Fitting a nanobody to the helical face of a carboxymuconolactone decarboxylase-like protein

This site, on a carboxymuconolactone decarboxylase-like domain-containing protein from Bacillota, mixes leucines, tyrosines and a proline with polar and charged groups, mostly on helices. A binder must cover the greasy patches without crowding them or stranding polar atoms away from water. The structures and binding outcomes here are computational estimates, and none has been measured.

Target sequence: MVDNCFGDYYTRQGLNYQERELMTFCYLAAQGGVEPQLEGHAEANIQNGNDYLFLIKVISQNLPLIGYPRSLNALRCATEAKAKVEEQ

Starting nanobody: QVQLQESGGGLVQAGGSLRLSCAASGRTFNILFNGWFRQAPGKEREFVAAIISDGGSTYDADSVKGRFAISRDNAKNTVYLQMNSLKPEDTAVYYCAAVNLDEYSGRYTLTQYWGQGTQVTVSS

Computed backbone of the complex, before any changes:
């Protein structure tokens, strides 16, 4: 019993899928110039628990780190992804 | 729709200061962030500074870091650019921008709005 509890505790150190997808989206936003990939990962986030308005908030918070042009680009990609998800 | 109106430009001697204002009107409750840009004759418009509308965090271009400060008064829906230690190379038309999340008929549209610009001229 105790060993299982500790094992579960220690194996939870890594990021889950939802957290990894969010991190990947933020990395691609900071990179710039990868709009198809950025949009695709925005779709993945929206479909897997990081909804559109949450992504908007995340991107806005990244402004001091990545600047205005990359933030605007990421917002546009997330908005296109939202439209695609809703059409299906 | 969001309308942006800049003011505060003018002629100033090198080393002087100016404060630009950008008043926002219309459907402004979903502005995500604001920015200032400038355009000198014959050059492309360049980024100067930006501010997150709800967090107060800012990002400045290297060319103005330490001399310019963007700020926001949420009660007045107004963004400011405090410009200190002005140099002749700061001469430009300064444009205010806002990135707004518009909603129409249940759909979101991301829109960047621009003001008309205000001239800043720094003489030596």
């Amino acid at each position: 019993m105790v060993d299982n509890c500790f094992g579960d505790y220690y194996t939870r150190q890594g990021l889950n899928y939802q957290e990894r997808e969010l991190m990947t989206f933020c990395y691609l936003a900071a990179q710039g110039g990868v709009e198809p990939q950025l949009e695709g990962h925005a779709e993945a986030n929206i479909q897997n628990g990081n909804d559109y308005l949450f992504l908007i908030k995340v991107i806005s918070q990244n402004l001091p780190l990545i600047g205005y042009p990359r933030s605007l680009n990421a917002l546009r990609c997330a908005t296109e992804a939202k439209a695609k998800v809703e059409e299906q | 729709q969001v309308q942006l109106q800049e003011s505060g430009g003018g002629l100033v001697q090198a080393g002087g200061s100016l404060r630009l204002s950008c008043a926002a009107s219309g459907r402004t409750f979903n502005i995500l962030f604001n920015g200032w840009f400038r355009q000198a004759p014959g050059k492309e418009r360049e980024f100067v500074a930006a501010i997150i509308s709800d967090g107060g965090s800012t990002y400045d271009a290297d060319s103005v870091k330490g001399r310019f400060a963007i700020s926001r008064d949420n009660a007045k829906n107004t963004v400011y650019l405090q410009m200190n230690s002005l140099k002749p190379e700061d001469t430009a038309v300064y444009y205010c921008a806002a990135v707004n999340l518009d909603e129409y008929s249940g759909r979101y549209t991301l829109t960047q709005y621009w003001g008309q610009g205000t001239q800043v001229t720094v003489s030596s």

Residues are numbered sequentially along each chain, without an antibody numbering scheme. Each mutant is made from, and compared with, the best design so far, called the template. Changes are always in the binder.

The first mutant is V99→R, in CDR3, where valine rests against the target's Y68 and L72. Computed binding goes down. Arginine only grazes the target's L72 and L75, and binder L110 loses target R76. A long, charged side chain probably suits this hydrophobic spot poorly, and valine stays.

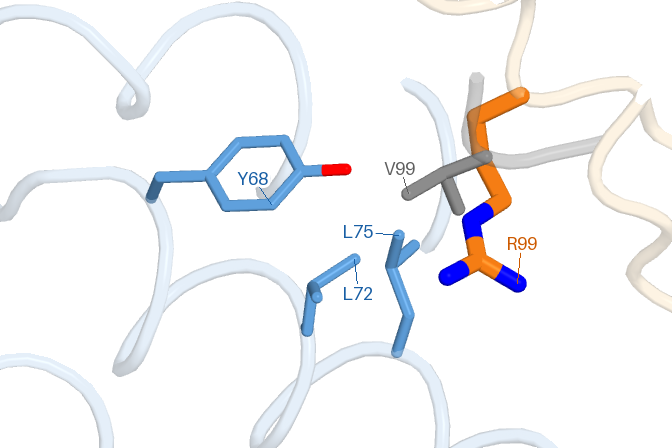
V99→R near target Y68, L72 and L75, with the old side chain gray, the new one orange and target residues blue. These views use one predicted model apiece and draw its polar contacts as dashes; the text follows the consensus of the predictions, so the two can differ.

I52→V shortens a CDR2 residue that touches the target's S60, Q61, L63 and P64. The modelled interface improves, and this becomes the template. Valine keeps S60 and L63, while the backbone of binder D54 gains a hydrogen bond to target Q61 and binder L101 reaches target I56. Removing one carbon may let the loop settle better.

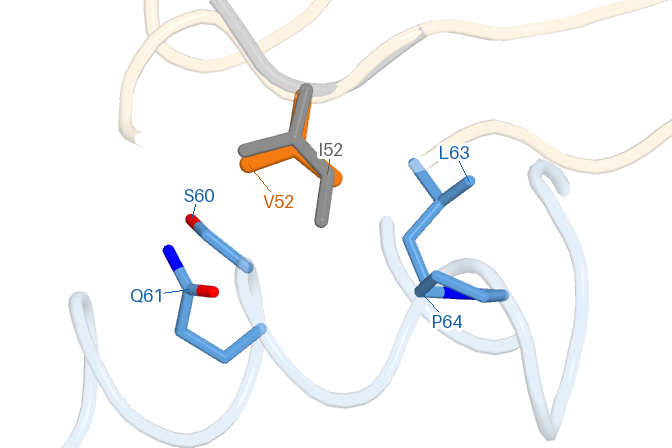
I52→V beside target S60, Q61, L63 and P64.

In CDR1, L32→F replaces a leucine lying on the target's I56 and L75. This mutant is expected to be a much weaker binder and is dropped. The ring keeps only I56, binder F33 and V99 both lose target Y68, and the hydrogen bond to target Q61 disappears. The extra bulk seems to disturb the fit well beyond its own position.

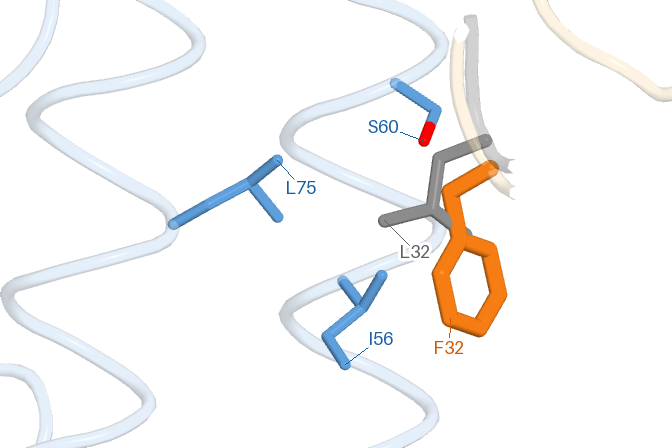
L32→F with target I56, S60 and L75.

D54→L alters the CDR2 residue whose backbone bonds to the target's Q61. Computed binding is essentially unchanged, so aspartate stays. Leucine makes the same bond, which likely explains why the side chain matters little.

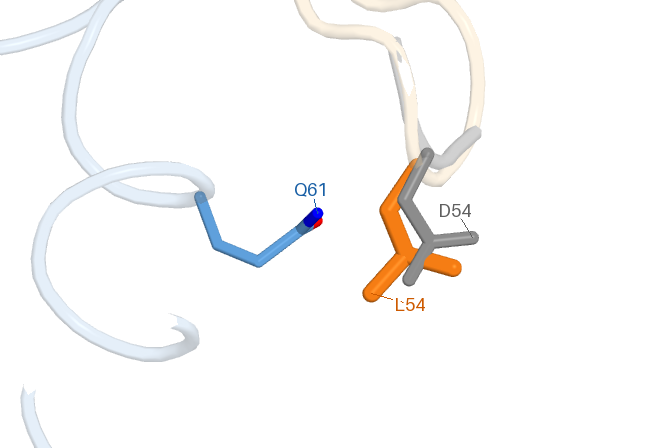
D54→L next to target Q61.

Y108→R exchanges a CDR3 tyrosine that lies against the target's Y52, L53 and K82. The modelled interaction gets far weaker, and tyrosine is retained. Arginine holds only L53, and binder L101 loses target I56. It probably cannot replace the ring's broad surface, and its positive charge may sit badly near target K82.

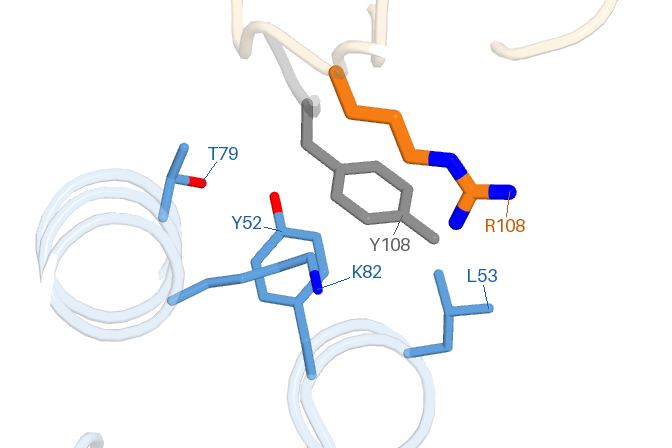
Y108→R among target Y52, L53, T79 and K82.

Y59→L, in CDR2, replaces a tyrosine touching the target's P64 and G67. The mutant is expected to be a stronger binder and takes over as the template. Leucine trades G67 for target L63 while keeping P64, though some other contacts lapse, including binder V99 with target Y68. A branched aliphatic group appears to fit the leucine and proline surface better than a flat ring.

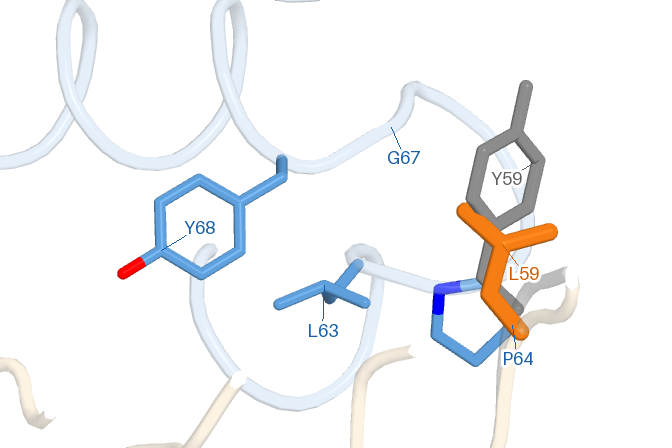
Y59→L with target L63, P64, G67 and Y68.

Q112→I changes a CDR3 glutamine that both leans on and hydrogen bonds to the target's Y68. The modelled interface deteriorates, so the change is discarded. Isoleucine contacts target L72 instead, while binder F33 loses target S71 and binder A50 loses target L63. This position may prefer a polar side chain.

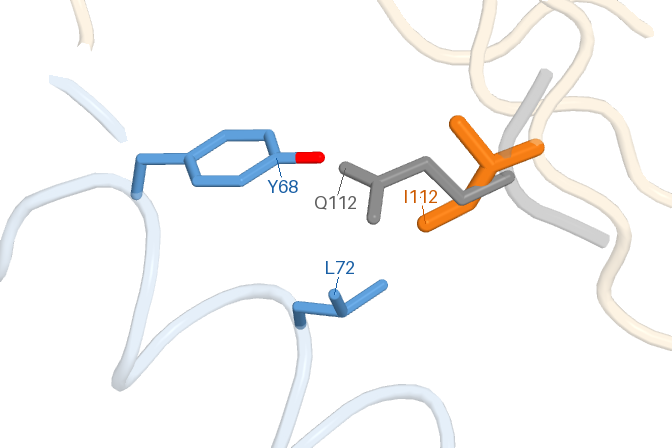
Q112→I near target Y68 and L72.

L59→F puts a ring where leucine touches the target's L63 and P64. Computed binding goes down, and leucine remains. Phenylalanine sits on target P64 and G67, just as tyrosine did, and loses L63. Since both aromatics trail leucine, ring shape is a likelier culprit than the tyrosine hydroxyl.

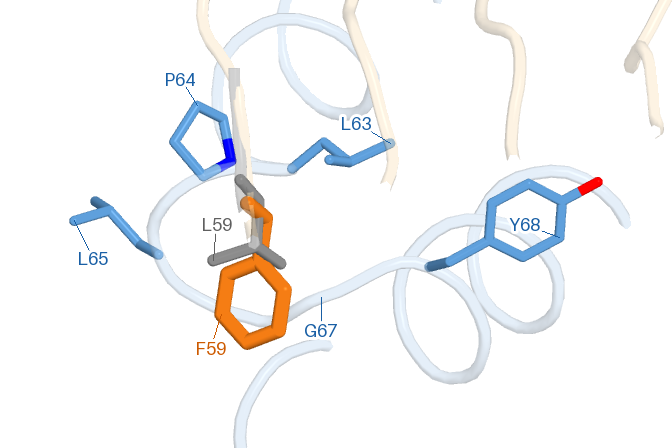
L59→F with target L63, P64, L65, G67 and Y68.

L110→I swaps isomers at a CDR3 position resting on the target's L75 and R76. The modelled interaction gets stronger, giving a new template. Isoleucine keeps both partners, and binder V99 regains target Y68. Branching closer to the backbone may help seat the loop, although its own contacts do not explain the gain.

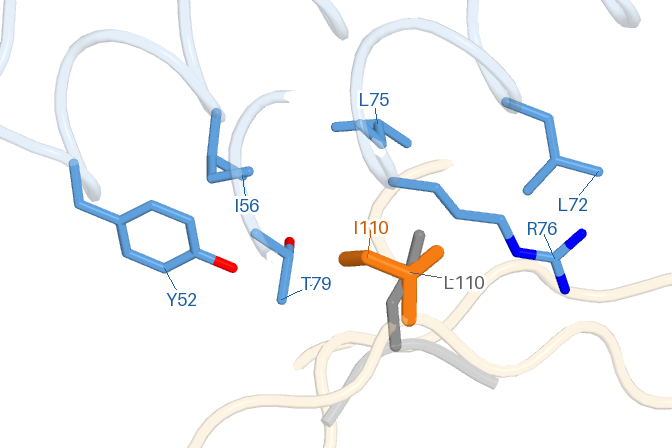
L110→I among target Y52, I56, L72, L75, R76 and T79.

N34→F enlarges a CDR1 residue that only brushes the target's Y68. The modelled interface is about as good as before, and asparagine is kept. Phenylalanine is just as marginal, so this side chain probably has little access to the target.

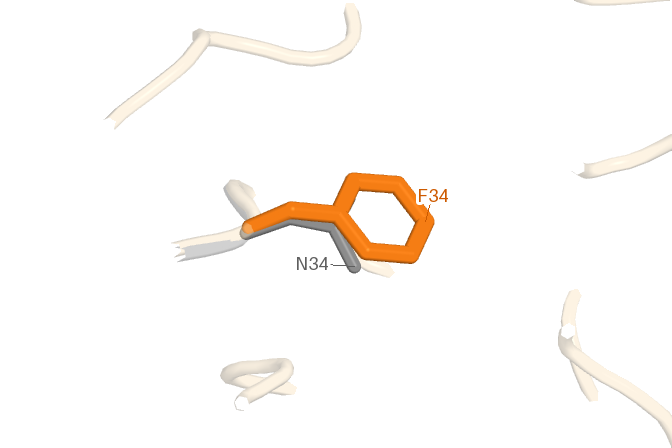
N34→F, with no target residue near enough to be drawn.

T109→L concerns a CDR3 threonine in faint contact with the target's T79. Computed binding holds steady, as does the template. Leucine engages T79 no better, and a new hydrogen bond from the backbone of binder I110 to target R76 brings no evident benefit.

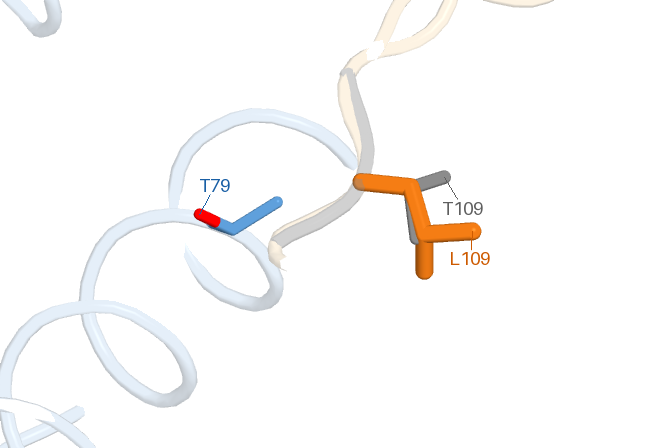
T109→L beside target T79.

G106→P stiffens CDR3 at a glycine that skims the target's E86. The mutant is expected to bind about equally well and is not adopted. Proline has no consistent partner, but binder R107 forms a salt bridge with target E87. Such a pair, probably exposed to water, may be worth little.

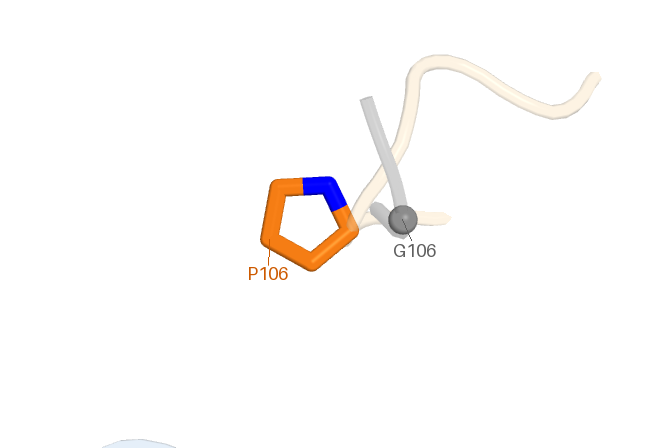
G106→P, with no target residue close enough to be shown.

I110→V trims the isoleucine lying on the target's L75 and R76. The modelled interaction stays level, and isoleucine is retained. Valine keeps both contacts. It also branches at the beta carbon, which suggests that this shape matters more here than length.

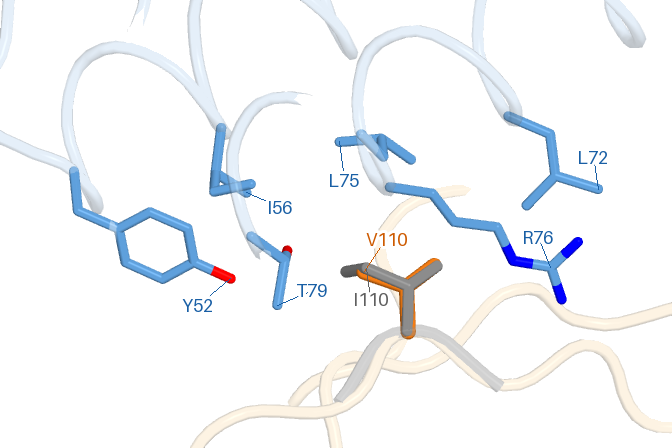
I110→V with target Y52, I56, L72, L75, R76 and T79.

T109→S removes a methyl group from the threonine that grazes the target's T79. Computed binding hardly moves, so threonine stays. Serine makes the same faint contact. With larger and smaller replacements both tolerated, the position looks peripheral.

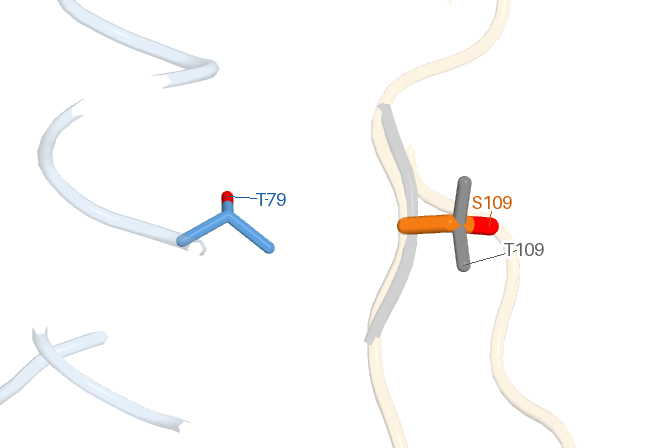
T109→S next to target T79.

Q112→F places an aromatic ring where glutamine touches and bonds to the target's Y68. The modelled interface deteriorates sharply, and the mutant is set aside. The ring contacts Y68 without a hydrogen bond, while binder A50 loses target L63 and binder I110 loses target R76. As with isoleucine, a hydrophobic group here seems to unsettle the surrounding fit.

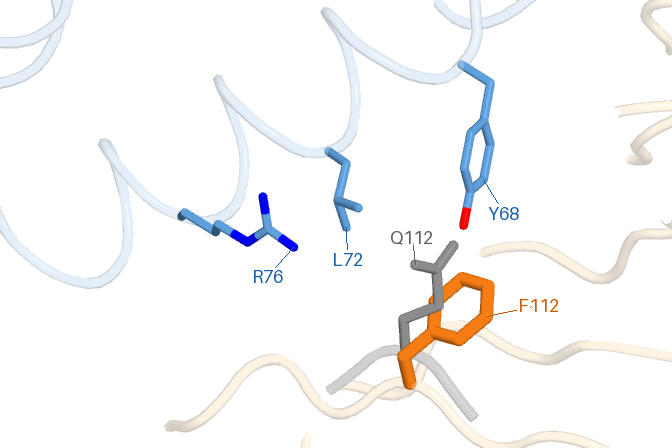
Q112→F near target Y68, L72 and R76.

T58→V replaces a hydroxyl with a methyl on a CDR2 residue that scarcely reaches the target's P64. No real change in binding is predicted, and the template stands. Valine also only skims P64, so its added hydrophobicity probably has nothing to cover.

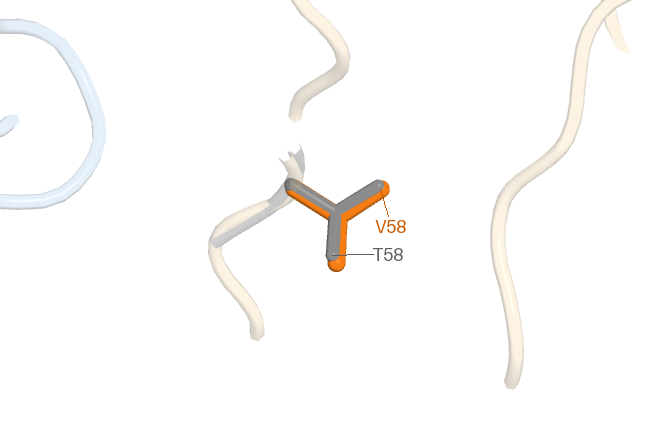
T58→V, with no target residue within drawing range.

A50→K lengthens a small CDR2 residue tucked against the target's L63. Computed binding goes down steeply, and alanine is kept. Lysine hydrogen bonds to the backbone of target I66 and touches target Y68, but both it and binder L59 lose L63. The new bond apparently cannot pay for putting a long, charged chain into a snug hydrophobic space.

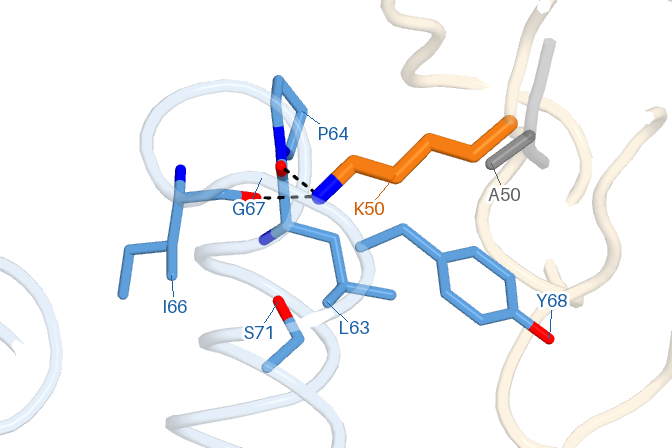
A50→K among target L63, P64, I66, G67, Y68 and S71.

Q112→E turns the amide that bonds to the target's Y68 into an acid of similar shape. The modelled interaction is about as strong as before, and glutamine remains. Glutamate only brushes the target's Y68, L72 and R76, while binder A50 gains Y68. The hydrogen bond therefore looks dispensable, and polarity better explains the pattern at this position.

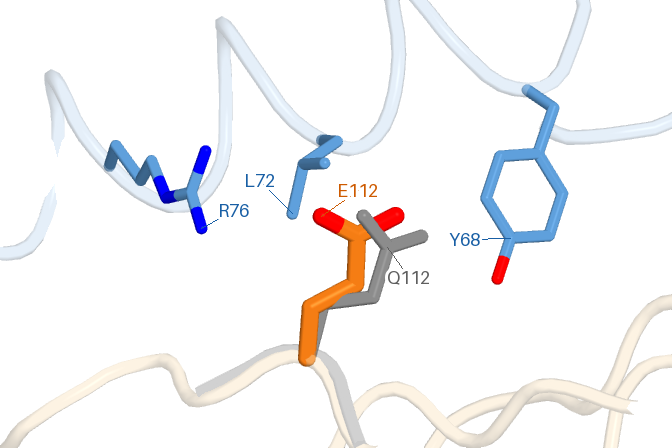
Q112→E with target Y68, L72 and R76.

The best design overall carries I52→V + Y59→L + L110→I. It is expected to be a much stronger binder than the starting nanobody, and its interface is predicted with confidence.

Final sequence: QVQLQESGGGLVQAGGSLRLSCAASGRTFNILFNGWFRQAPGKEREFVAAIVSDGGSTLDADSVKGRFAISRDNAKNTVYLQMNSLKPEDTAVYYCAAVNLDEYSGRYTITQYWGQGTQVTVSS

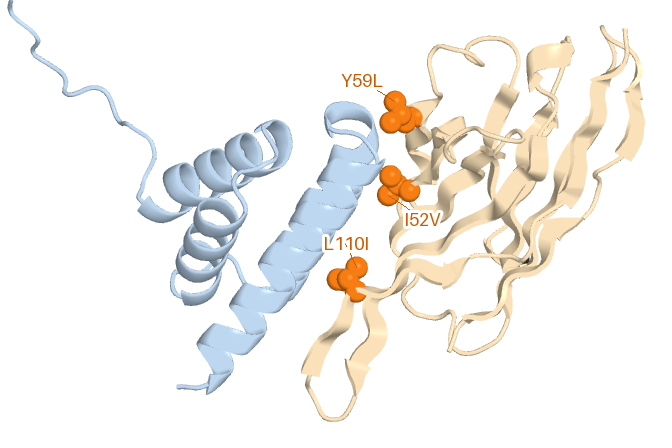
The whole final complex, with the target pale blue, the binder pale orange and side chains that differ from the start as orange spheres.

The predictions favor closely fitted hydrophobic cover of this target. Its Y68 is a hub, met by binder F33, V99, Q112 and the framework residues F37 and F47. The target's stretch from S60 to P64 favors small or aliphatic partners: alanine at binder position 50, valine at 52 and leucine at 59, with the backbone at 54 bonding to target Q61. Around target I56, L75 and R76, the predictions favor leucine at binder position 32 and a beta-branched isoleucine or valine at 110. Target Y52, L53 and K82 are best served by keeping the binder's tyrosine at 108, and binder position 112 does best when polar.

The models disfavor long, positively charged side chains at binder positions 50, 99 and 108, aromatic rings at 32 and 59, and hydrophobic groups at 112. The changes tried at binder positions 34, 54, 58, 106 and 109 make little predicted difference, even when they add a hydrogen bond or salt bridge nearby.